The target is a DUF86 domain-containing protein from Eubacteriales.

Target sequence: MNEDRLLAVIADMSESIEQLKQCRIILESKEEDETSIFITYGLKQLFVESFITVEDFTSIMLKELKRFKIGIDMRQGLSILLENHIIDERQNDFLNAARLLRNRISHRYKEPSREELMAFVKNQEDSFDEILTVMKRQLIK

Starting binder sequence: SQFAPLDLLLRLLKPRATTPELRSLYREFKTLLAQHSKTTAEVEARAKARRAAAGEETKVEAEEAIADDERVVRKGRLQLIFIIIKAVLLLHS

Structure prediction before any mutation:
Amino acid sequence: MNEDRLLAVIADMSESIEQLKQCRIILESKEEDETSIFITYGLKQLFVESFITVEDFTSIMLKELKRFKIGIDMRQGLSILLENHIIDERQNDFLNAARLLRNRISHRYKEPSREELMAFVKNQEDSFDEILTVMKRQLIK
Amino acid sequence: SQFAPLDLLLRLLKPRATTPELRSLYREFKTLLAQHSKTTAEVEARAKARRAAAGEETKVEAEEAIADDERVVRKGRLQLIFIIIKAVLLLHS
């Protein structure tokens, strides 16, 4: 296992989740003004970056399992993590929902409203934290 | 186009940089945005060169090197976003 890369992934995930939650709090707590578009931009970018960090984590785990292939479908990668009990079914469902939402943002296809994205972040706060815990758990092995 | 919101923030901050802390954030953002733009272009060029040079047997190593470079770009973008958040909080304090 490449522990230095895993430590970097954990640090990136922790930082992204913290700032993602901060963007949601700002947008909920303040009247919309000329700066709201920049916090909305931050919310979208931090969500995308948190999921790319999950992709990096998945790649590290797939290499450890000797299941890594260039161009592997992220849905298939998550299924392998589930199969190997690295994540559970609820976490797999969360990550697949996040994958689809990330794709809509990244490809500018049926982009979520800021309200839809804020709701996802709010409703899934515990799920983000659980994935960070999953990542940290791999260091102890 | 992915930099357009960042350019708009720079233009928003300039006339509002009335405190030492906001002026410091404006200067830092301007410097990091220029560095991020240059690094992004360099990483894209290296990625193209690596893919063009890679054979079937070296594809994994080439893609790992590209991913490492792209992590540097992503960290630069996150730094800019963190400054945006801080600047917005200061403008509303």

All structures and changes in binding described here are computed by a model, not measured.

The first variant is R74K, in helix 3 of the binder, where the arginine lies against target E49 and I52 and forms salt bridges with E49 and D56. The mutation is predicted to be deleterious and is not kept. Lysine still touches target E49 and hydrogen bonds to T53, but loses I52 and both bridges, so a positive charge alone is apparently not enough.

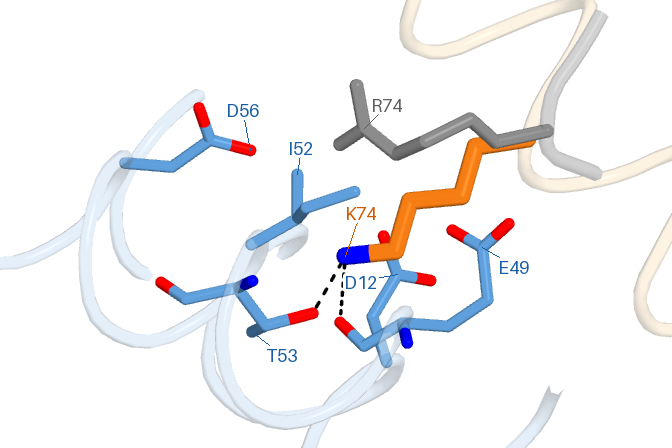
R74K with target D12, E49, I52, T53 and D56, showing the old side chain in gray, the new one in orange and target residues in blue. Dashes in these pictures mark polar contacts in a single prediction; a bond that most other predictions lack is treated as absent in the text.

In binder helix 1, L8E replaces a leucine that rests on target F38. This variant ranks about level with the parent sequence, which stays as it is. Glutamate also leans on F38, probably through its methylene groups.

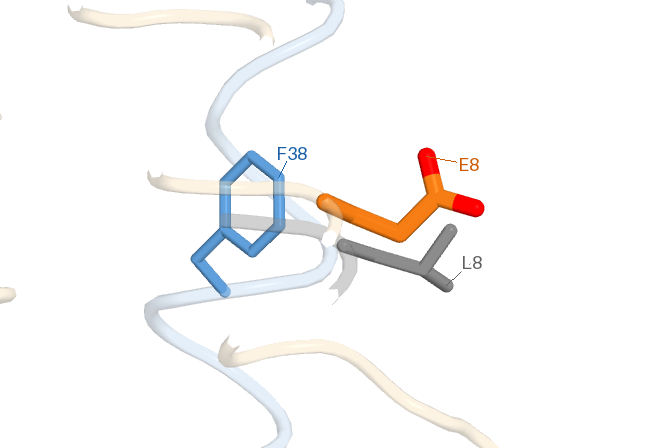
L8E beside target F38.

S37K changes a serine in binder helix 2 that has no consistent contact with the target. The variant ranks higher and becomes the parent sequence. Lysine makes no lasting contact either, although elsewhere binder I81 picks up target Y41 and binder R77 loses its salt bridge to target E49. These shifts do not clearly explain the gain.

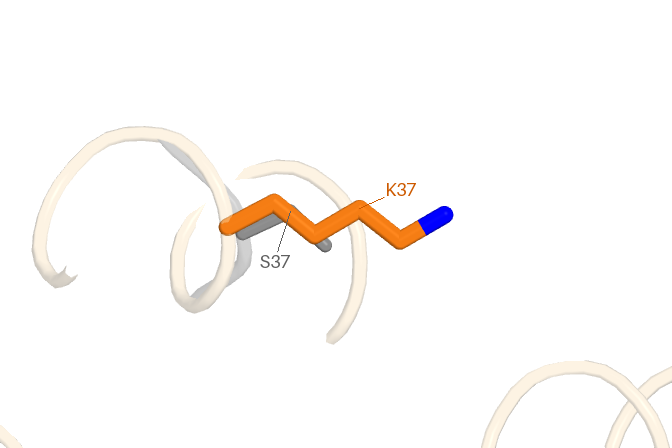
S37K, with no target residue near enough to draw.

R74N puts asparagine in place of the binder arginine that spans target E49, I52 and D56. The result is expected to be a weaker binder, so arginine stays. Asparagine touches only E49, with no salt bridges, and is probably too short to reach I52. Binder R77 regains its bridge to target E49, but binder D68 and I81 lose their contacts with target R5 and Y41, respectively.

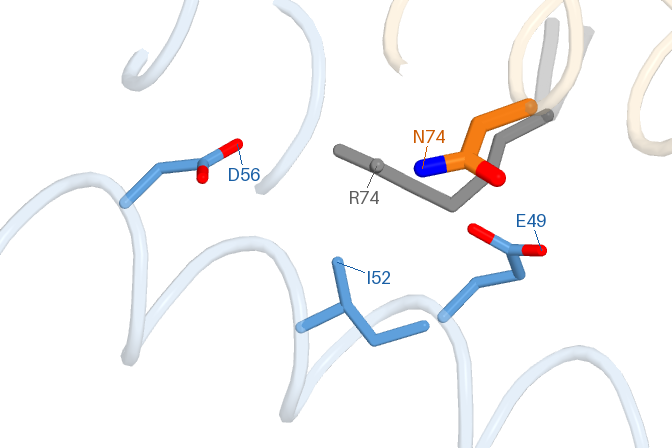
R74N with target E49, I52 and D56.

G55S adds a side chain at a binder loop position with no regular partner on the target. It is predicted to be neutral and is set aside. Serine likewise stays clear of the interface, which likely accounts for the indifference.

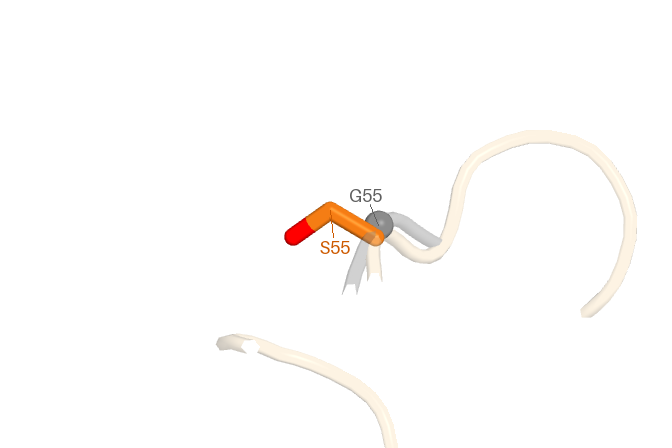
G55S, with no target residue within drawing range.

Back in helix 3, R77Y replaces an arginine that only grazes target Y41 and Q45 in the current parent sequence. This variant is predicted to bind worse and is dropped. Tyrosine hydrogen bonds to both residues and sits against target Q45 and E49, while binder R71 loses its salt bridge to target D56. That loss, and the removal of a positive charge beside an acidic surface, may outweigh the new contacts.

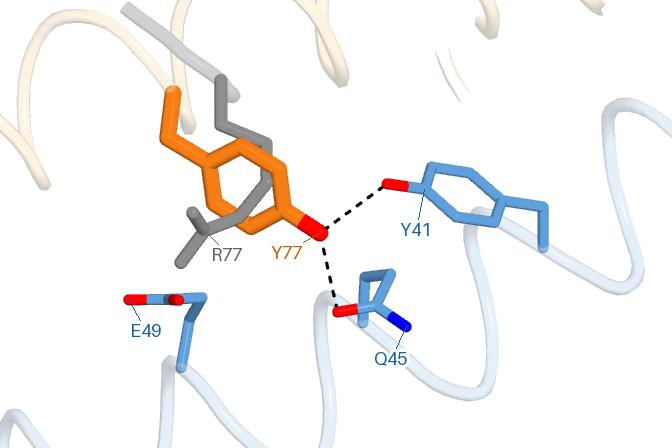
R77Y with target Y41, Q45 and E49.

Further along the same helix, I85M swaps out an isoleucine that nestles against target Q19 and C23. It ranks lower, and isoleucine is retained. Methionine keeps C23 but trades Q19 for target Q22. Binder R77 gains a bridge to target E49, binder I81 loses target Y41, and binder R71 parts from both target D56 and the like-charged R5. A flexible, unbranched chain may fit this spot less well and unsettle contacts along the helix.

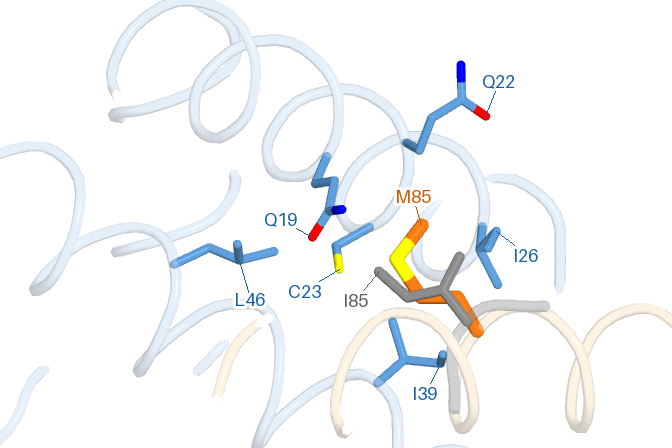
I85M among target Q19, Q22, C23, I26, I39 and L46.

R16Q removes the charge from a helix 1 arginine that lies along target E34 and forms a salt bridge with it. Predicted binding is essentially unchanged, and the parent sequence stands. Glutamine hardly reaches E34, suggesting that the bridge contributes little. Meanwhile binder L13 gains target F38, and binder K59 loses target I70.

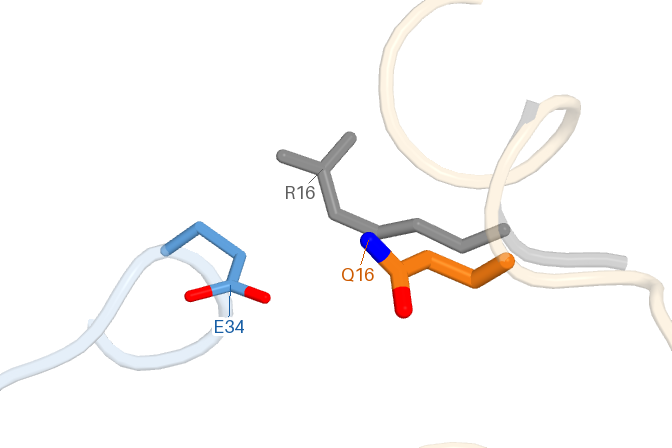
R16Q beside target E34.

L9F enlarges a helix 1 leucine that contacts target F38 and Y41. The mutation is predicted to be beneficial and joins S37K in the parent sequence. Phenylalanine itself touches only F38, but binder L8 now rests on that ring again and binder L12 reaches target E34. Binder R16 and V88 give up packing against target E34 and F38, respectively. The likely benefit is an aromatic pairing that seats helix 1 better around F38.

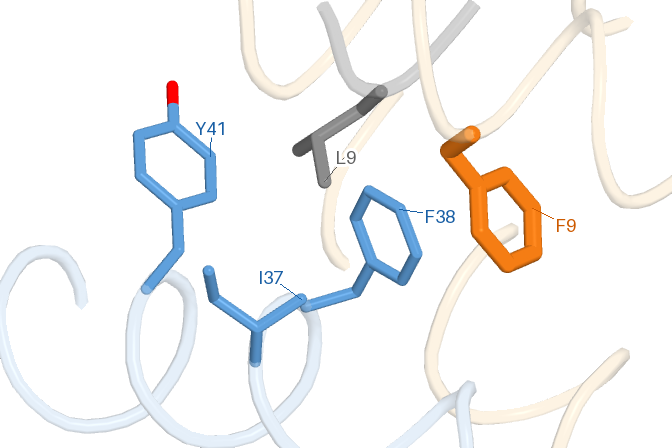
L9F with target I37, F38 and Y41.

R16Y places an aromatic ring where the binder's arginine pairs with target E34. The ranking hardly moves, so the mutation is not carried forward. Tyrosine offers E34 a hydrogen bond instead, again implying that the charge is dispensable. Elsewhere binder L78 gains target L46, and binder F82 loses target E15.

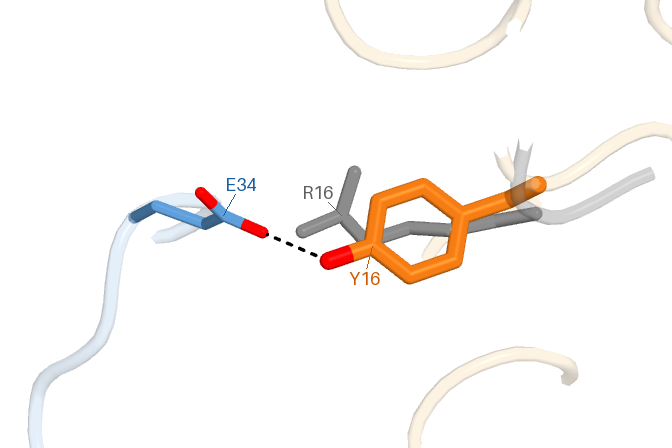
R16Y beside target E34.

Near the end of helix 3, L89E makes an acid of a leucine that lies on target Q22 and I26. It is predicted to be neutral, and leucine stays. Glutamate preserves both contacts and hydrogen bonds to Q22, which may offset its lower hydrophobicity. Binder R77 also settles onto target Q45, while binder F82 leaves target E15.

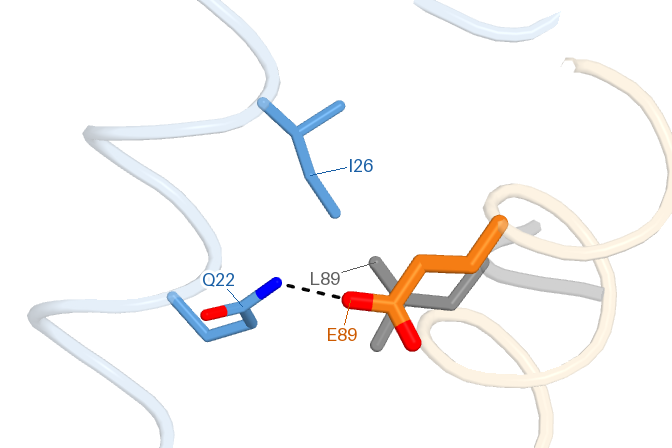
L89E with target Q22 and I26.

R74Y replaces the binder arginine that, in this parent sequence, bridges to target E49 and touches I52. The variant is expected to bind about equally well and is not adopted. Tyrosine has no salt bridge but covers both E49 and I52. Since lysine and asparagine each lose I52 and rank lower, reaching that hydrophobic side chain may matter more than charge, though those comparisons involve earlier parent sequences.

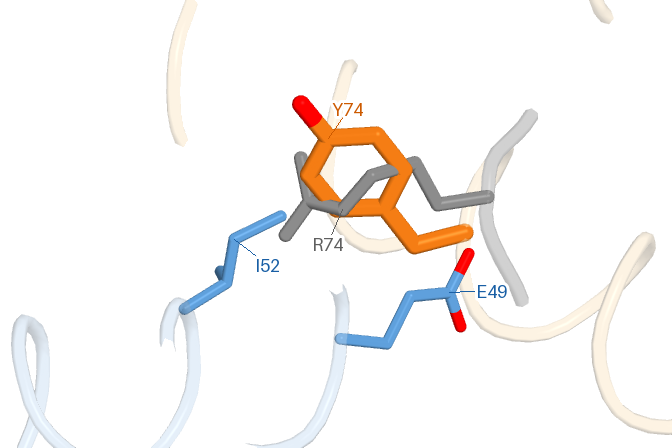
R74Y with target E49 and I52.

One helical turn along, L78R introduces a charge where the binder's leucine touches only target E49. This variant is predicted to bind better and takes over as the parent sequence. Arginine forms salt bridges with target D12, E15 and E49, lies against D12, E15, S16 and L46, and makes a backbone hydrogen bond with Q19. Binder V60 and R77 gain target F68 and Q45, respectively, while binder I81 leaves Q45. The bridges from binder R74 to target E49 and from binder K75 to target D12 disappear. A long cation seems to suit this cluster of acids well enough to repay those losses.

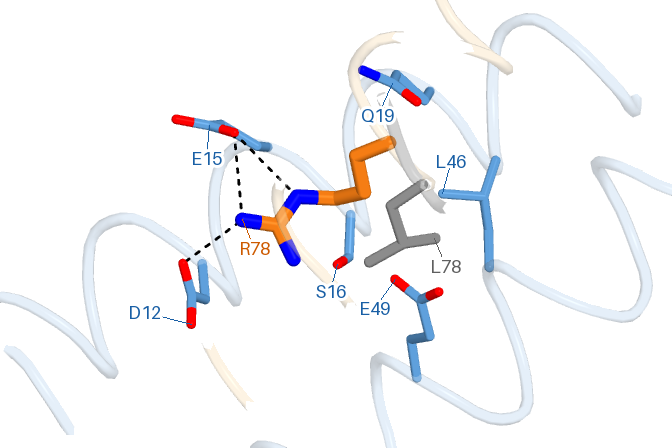
L78R among target D12, E15, S16, Q19, L46 and E49.

R16K exchanges one base for another at the binder's salt bridge to target E34. It ranks alongside the parent sequence and is left out. Lysine maintains the bridge, and together with the glutamine and tyrosine results this points to a permissive position.

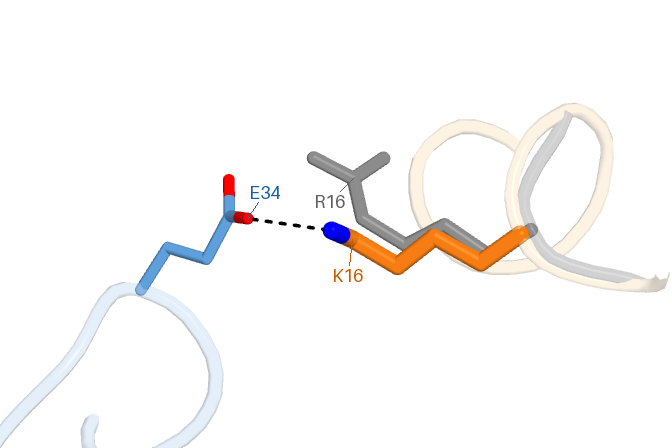
R16K beside target E34.

L8I moves the branch point of the binder leucine lying against target F38. No real change in binding is predicted, and leucine remains. Isoleucine touches the ring just as glutamate does, so the exact side chain seems to matter little.

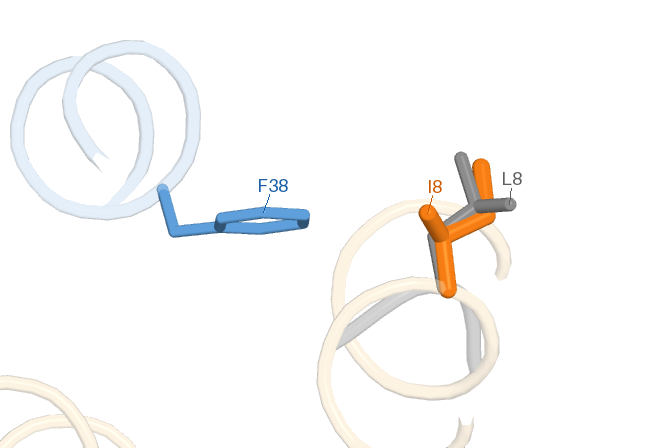
L8I beside target F38.

At the start of helix 1, P5F replaces a proline that sits on target Y41. The mutation is predicted to be neutral and is not taken up. Phenylalanine spreads across target I37, F38 and Y41, and the contacts do not explain why this wider footprint brings no gain.

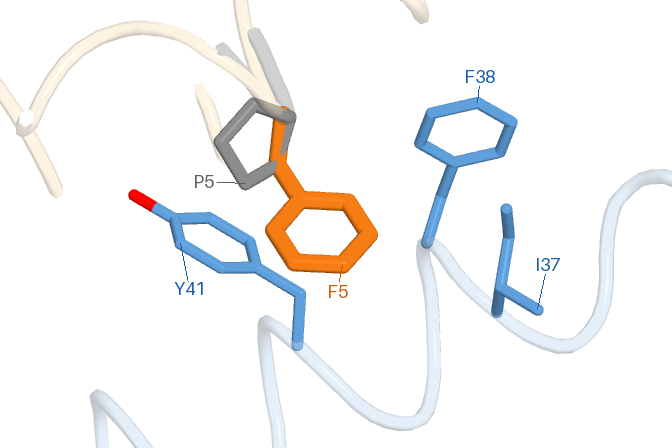
P5F with target I37, F38 and Y41.

The best design overall is L9F/S37K/L78R, which ranks far higher than the starting binder and has a confidently predicted interface.

Final binder sequence: SQFAPLDLFLRLLKPRATTPELRSLYREFKTLLAQHKKTTAEVEARAKARRAAAGEETKVEAEEAIADDERVVRKGRRQLIFIIIKAVLLLHS

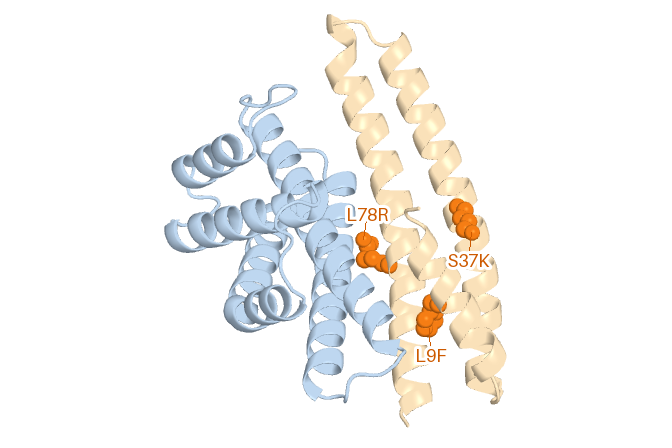
The whole final complex, with the target in pale blue, the binder in pale orange and the side chains of L9F/S37K/L78R as orange spheres.

The predictions favor a binder that serves two different surfaces on this target. One is the acidic stretch formed by target D12, E15, E49 and D56, which binder helix 3 meets with R71, R74, K75, R77 and R78. Arginine is preferred to leucine at position 78, where it reaches several acids at once. Position 74 appears to need a large side chain that extends to target I52, and either arginine or tyrosine serves.

The other surface is the aromatic patch at target F38 and Y41, covered by binder positions 5, 6, 8, 9 and 12 together with I81 and I84. Here the predictions favor phenylalanine over leucine at position 9. Nearby, they prefer to keep the compact, branched binder I85 against target Q19 and C23. They also favor lysine at binder position 37, for no evident structural reason.

Binder positions 5, 8, 16, 55 and 89 tolerate the substitutions tried, without predicted benefit. The changes to avoid are lysine or asparagine at 74, tyrosine at 77 and methionine at 85. As R77Y and P5F illustrate, extra contacts alone do not ensure better predicted binding.